# A minibinder against a thioredoxin-dependent peroxiredoxin

The target is a thioredoxin-dependent peroxiredoxin from the Terrabacteria group, a type of enzyme that reduces peroxides.

Target sequence: MASTPDLGVPAPDFTLPGIVLSGTEVERRDFTLSAHRGKPIVLAFYPGDDTPVCTKQMCAYNNELEKFADIGAEVWGISPQDLDSHEKFAQRHGLQQPLLADPAKTVIQQYGVGLKALGLKRSVFLVDAEGVLRWKHVATLGLKFQSVDTLTAQIAALA

Its site consists mostly of loops, notably Leu115 to Lys121 and Thr140 to Leu143, together with Pro47 and the helical residues Pro52 and Val53. The binder has 64 residues and meets the site mainly through helices 1 and 2.

Starting binder: NNYKIFSPEQRRNVREFMRKGYKEEGVLNVTDKDIDMIIIIYGLEDYADDFKKIAREVKEEMLQ

This is the structural model for those sequences.
């Protein structure tokens, strides 16, 4: 099993398809990490759409997207479910953060958070404006998620 | 159905997952309701009985 990327080094680059809900309209497009410099990005890997803890996590982040924007940061959700699943998940809960699909688990494996038999470990990676990995949290059981307050404190610590 | 059995490789991975989780949370702090939630989160409903068996076995091993 690959280990997670080390802090202080460039976060592994990737391109994944994703969706963004804007009002009632869904846009499908590619998201490339290296094309997104100049802002911190929270990469939130979650096991599955429409599951209880994942829904609570994504809704909590969605409810505070303005707080992330006020400190210059973006939040991207990443899971193995496909774009159709992500669209339904976003529409059902009004989620406006990008939801990226990794059905082949290529990026999940690249970030060392894959779990044979279970899919992936719930995890968060904070990538700074220069593309460097600055903070991470990898859950074991995935019963809890990192709060908005924790994430924004870590982003503030970059300054 | 909830009666599927993990392969030997999958079983080793599930055991390692549960051992790490019990170590981090404390064996006695992971309840049966938590195990049920894990099954739902990871989409393991077809394996529910085998997952619970594995989780119980790991818990008992760590309490020895």

All structures here are computed models, and every binding outcome is a prediction drawn from them. Each step alters the running best and is compared with it.

## Helix 2 and the loops

Step 1, I41L in binder helix 2, is computed to be unfavorable. Ile41 rests on the target's Pro47 and Val53, whereas leucine keeps Pro47 but trades Val53 for Gly142. Isoleucine's branching close to the backbone probably fits this hydrophobic patch better, and it stays.

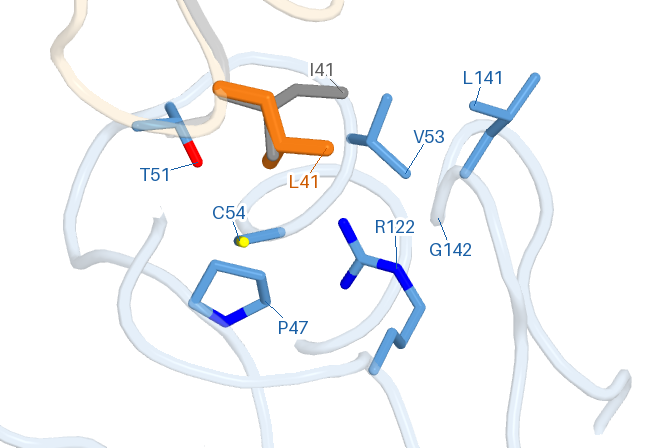
I41L near target Pro47, Val53 and Gly142, with the old side chain gray, the new one orange and target residues blue. Dashes in these pictures mark polar contacts in a single prediction; the text counts only contacts that most of the models share.

Step 2 makes L44K in the loop after helix 2, and the computed effect is strongly favorable. Leu44 only lies against target Leu118. Lysine keeps that contact and adds a hydrogen bond to the backbone of target Ala117, while binder Tyr42 gains contact with target Leu115. A flexible carbon chain with a polar tip seems to suit this spot. This design becomes the running best.

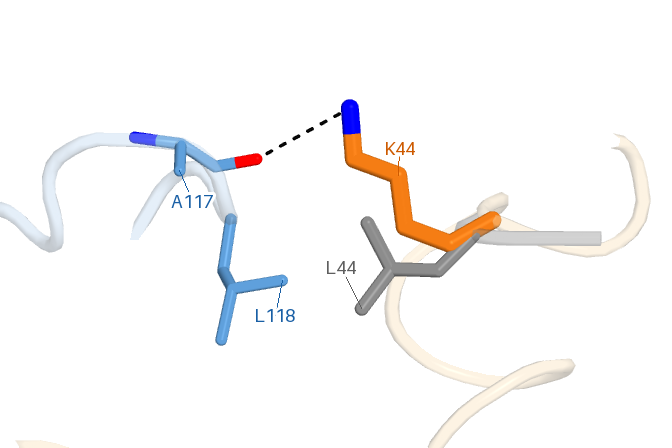
L44K beside target Ala117 and Leu118.

In step 3, I5K is computed to be about neutral. Neither side chain makes lasting contact with the target from this early binder loop, and the substitution is not kept.

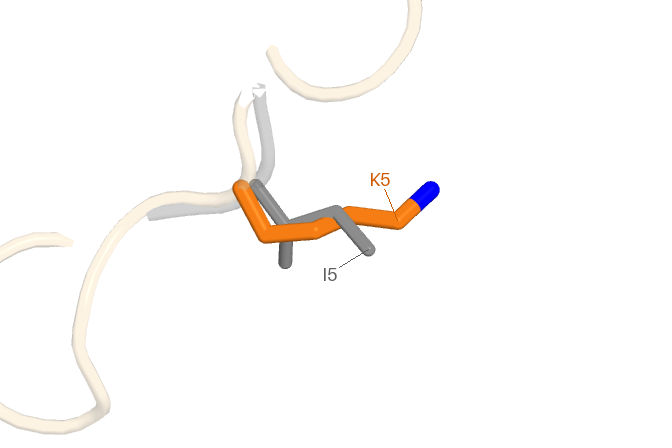
I5K, with no target residue near enough to draw.

## Helix 3 and the Thr140 side

F51W, step 4, is computed to be strongly unfavorable. Phe51 in binder helix 3 only grazes target Leu118, and tryptophan presses against it. Meanwhile binder Met37 loses target Leu143, and binder Tyr42 moves its hydrogen bond from the target backbone at Leu141 to Leu120. The larger ring may disturb how helix 2 sits, so Phe51 remains.

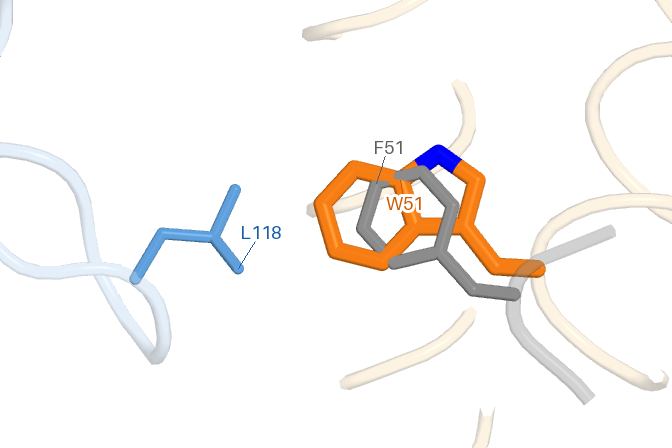
F51W next to target Leu118.

Step 5 combines K20E in helix 1 with I38V in helix 2, a pair computed to be favorable. Lys20 has no stable contact and lay near the like-charged target Lys121 in the starting model. Glu20 forms a salt bridge with that lysine, and both touches and hydrogen-bonds to target Thr140. Val38 covers target Leu141 and Leu143 as isoleucine did. Binder Tyr42 now bonds to the target backbone at Leu120 instead of Leu141, and binder Lys44 loses its bond to Ala117. The charge reversal is a plausible source of the gain, but neither substitution is tested alone. Both enter the running best.

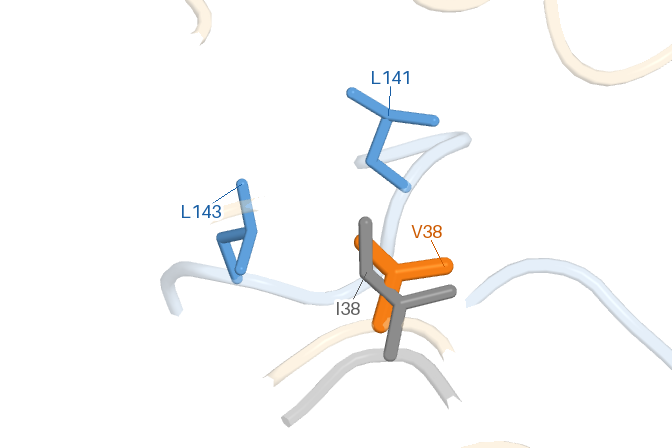
I38V with target Leu141 and Leu143.

For step 6, Y3N, the computed outcome is essentially unchanged. Neither residue engages the target from this position near the binder's N-terminus, and Tyr3 is retained.

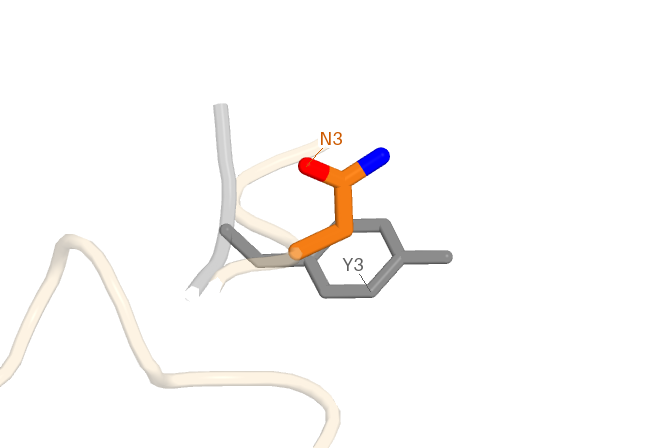
Y3N, with no target residue within drawing range.

## Along helix 1

Step 7 introduces E24Y, which is computed to be unfavorable. Binder Glu24 hydrogen-bonds to both the side chain and the backbone of target Thr140, while tyrosine merely leans on it. Binder Glu20 also loses its bond to Thr140. The threonine appears to prefer a carboxylate partner to a ring, and Glu24 stays.

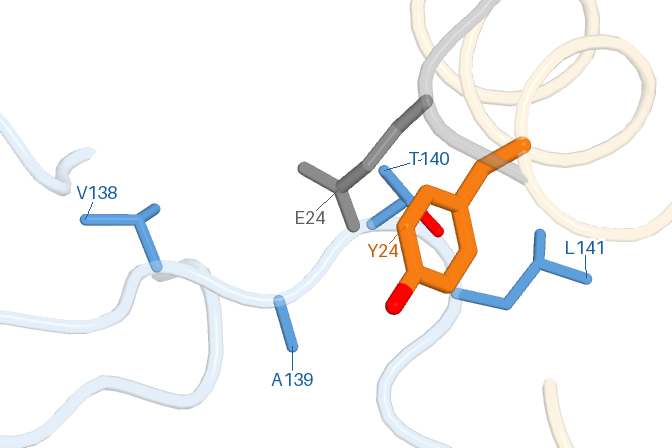
E24Y facing target Val138, Ala139, Thr140 and Leu141.

Together, N13L and K44Y in step 8 are computed to be unfavorable. Binder Leu13 touches target Lys116 and Ala117, just as asparagine does. In the loop after helix 2, Tyr44 keeps target Leu118 and bonds to the Ala117 backbone. These contacts do not account for the decline, and neither substitution is kept.

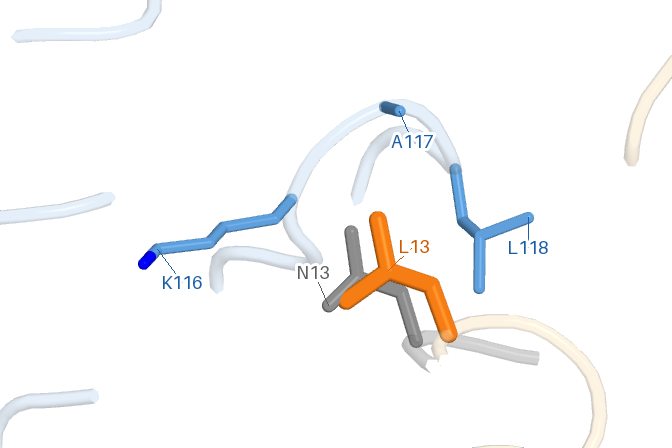
N13L near target Lys116, Ala117 and Leu118.

Step 9, V14L, proves strongly unfavorable in the computation. Binder Val14 just brushes target Ala117, while leucine reaches Leu118, and binder Glu9 gains a salt bridge to target Lys116. Further along, however, binder Glu20 lets go of target Thr140 and Glu24 loses its bond to that residue's backbone. The added bulk may tilt the helix, so valine remains.

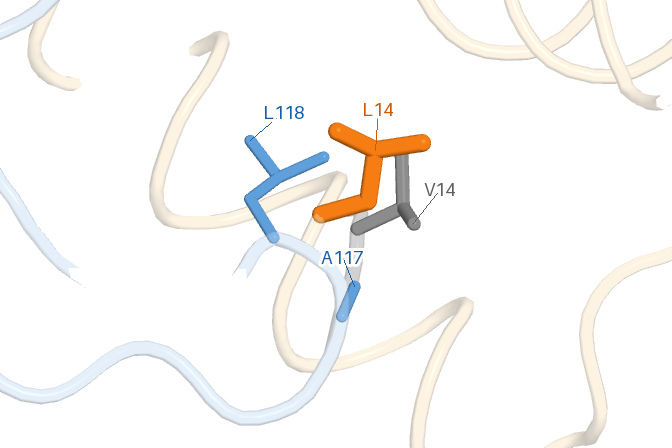
V14L beside target Ala117 and Leu118.

Step 10 tries E25Y and is computed to be unfavorable. Binder Glu25 forms a salt bridge with target Lys144, which tyrosine exchanges for contact with Leu141. Binder Glu20 also comes away from target Thr140. The new hydrophobic contact apparently cannot repay these polar losses, and the substitution is dropped.

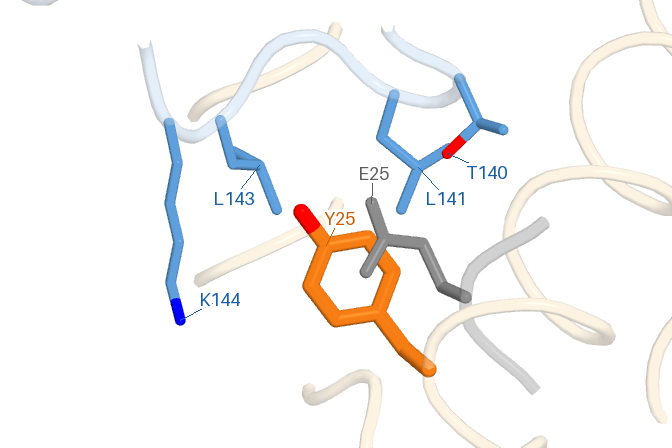
E25Y among target Thr140, Leu141, Leu143 and Lys144.

In step 11, N13L with E25K is computed to be strongly unfavorable. Binder Leu13 holds target Ala117 but loses Lys116. Lys25 gives up the bridge to target Lys144 and hardly reaches Leu141 and Leu143, while the binder's hydrogen bonding to Thr140 thins. A positive charge near Lys144 is a likely liability, though the two effects cannot be separated. Neither substitution is carried forward.

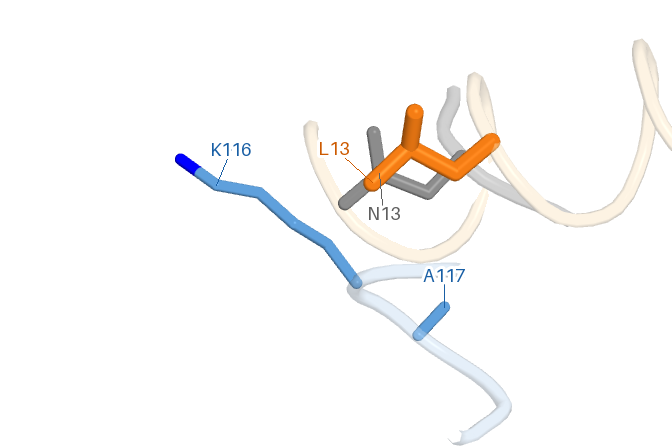
N13L with target Lys116 and Ala117.

E20D, in step 12, is computed to be unfavorable. Aspartate preserves the charge of binder Glu20 but loses the salt bridge to target Lys121 and the hydrogen bond to Thr140, which it only skims. Being one carbon shorter, it probably cannot span the gap. Glu20 stays.

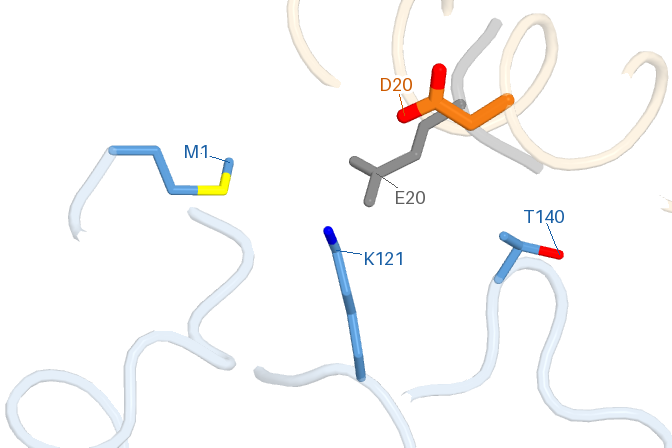
E20D near target Met1, Lys121 and Thr140.

Step 13 makes G21P, with a strongly unfavorable computed result. Binder Gly21 scarcely meets target Thr140 and Leu141. Proline contacts both, but binder Glu20 and Glu24 each lose hydrogen bonding to Thr140. Proline lacks the backbone NH that a helix needs, and may distort or crowd this stretch. Glycine is retained.

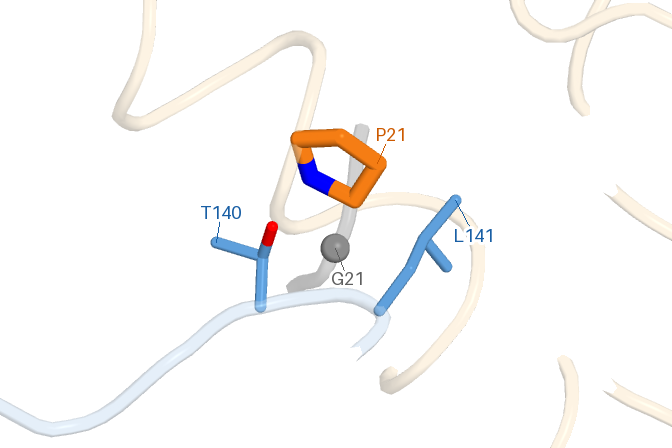
G21P against target Thr140 and Leu141.

## Helix 2 and the target loops

Step 14 pairs Y42I with K44R and is computed to be unfavorable. Binder Tyr42 lies against target Pro47, Leu115 and Leu118 and hydrogen-bonds to the backbone of Leu120 and Thr140. Isoleucine cannot make such bonds and has only glancing contact with Leu118. Binder Arg44 bonds to the target's Ala117 backbone but leaves Leu118. Either loss could matter, and both substitutions are set aside.

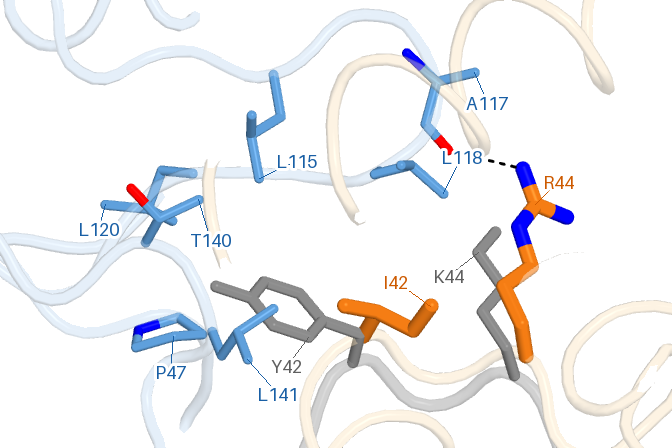
Y42I and K44R around target Pro47, Leu115, Ala117, Leu118, Leu120 and Thr140.

At step 15, D34M is computed to be unfavorable. Both side chains sit against target Leu143, so methionine finds no new partner, while binder Glu20 and Glu24 loosen their hold on target Thr140. The local contacts do not explain that shift. Asp34 stays.

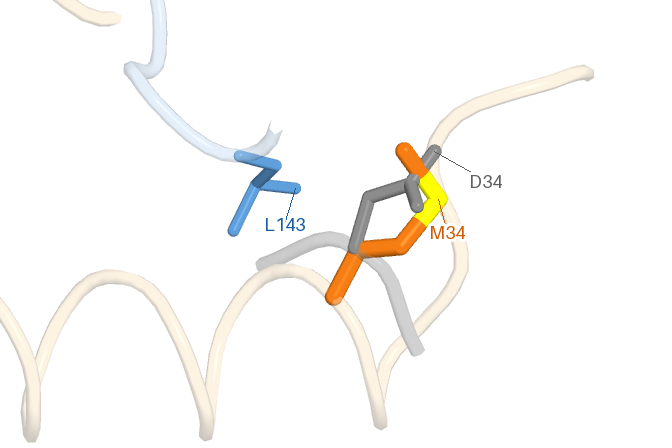
D34M beside target Leu143.

Step 16, Y42Q, is computed to be favorable. Binder Gln42 gives up tyrosine's contacts with target Pro47, Leu115 and Thr140, but keeps Leu118 and hydrogen-bonds to the backbone of Gly119 and Leu120. Binder Lys44 regains its bond to target Ala117. A slim, flexible amide seems to match this loop's backbone better than a ring does. The substitution joins the running best.

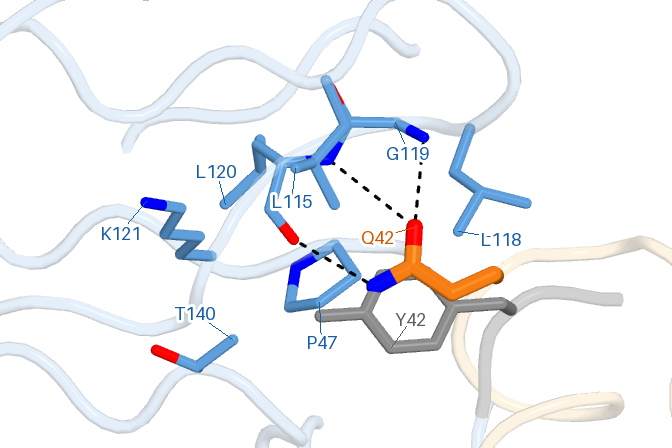
Y42Q near target Pro47, Leu115, Leu118, Gly119, Leu120 and Thr140.

## The complete interface

The best design overall carries K20E, I38V, Y42Q and L44K. It is computed to be far more favorable than the start, and its interface is predicted with confidence.

Final binder: NNYKIFSPEQRRNVREFMREGYKEEGVLNVTDKDIDMVIIIQGKEDYADDFKKIAREVKEEMLQ

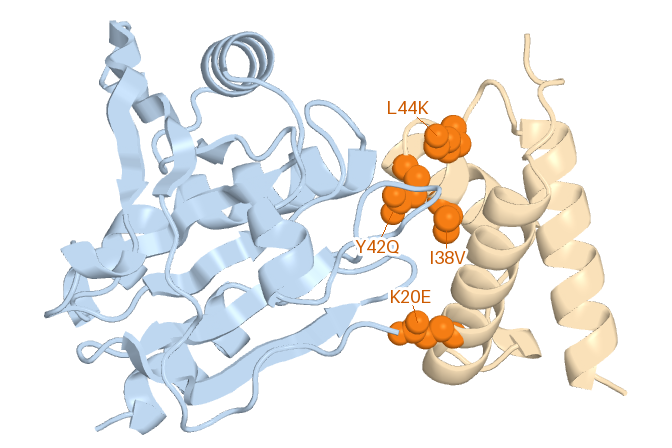
The final complex, with the target pale blue, the binder pale orange and the side chains that differ from the start as orange spheres.

The predictions favor a hydrophobic center with polar side chains of the right reach around it. Binder Phe17, Met18, Val30, Met37, Val38, Ile40 and Ile41 cover the target's exposed leucines and its Pro47, Pro52 and Val53 patch, with isoleucine preferred to leucine at 41. Glutamates at binder positions 20 and 24 engage target Thr140, with Glu20 also reaching Lys121, and glutamate is preferred at 25, near Lys144. Binder Gln42 and Lys44 suit the target loop from Ala117 to Leu120, lying on Leu118 while bonding to the backbone.

The models argue against extra bulk at binder positions 14 and 51, proline at 21, methionine at 34, and shortening or removing the acidic side chains of helix 1. New hydrophobic contact is not predicted to pay when it comes with weaker hydrogen bonding to target Thr140.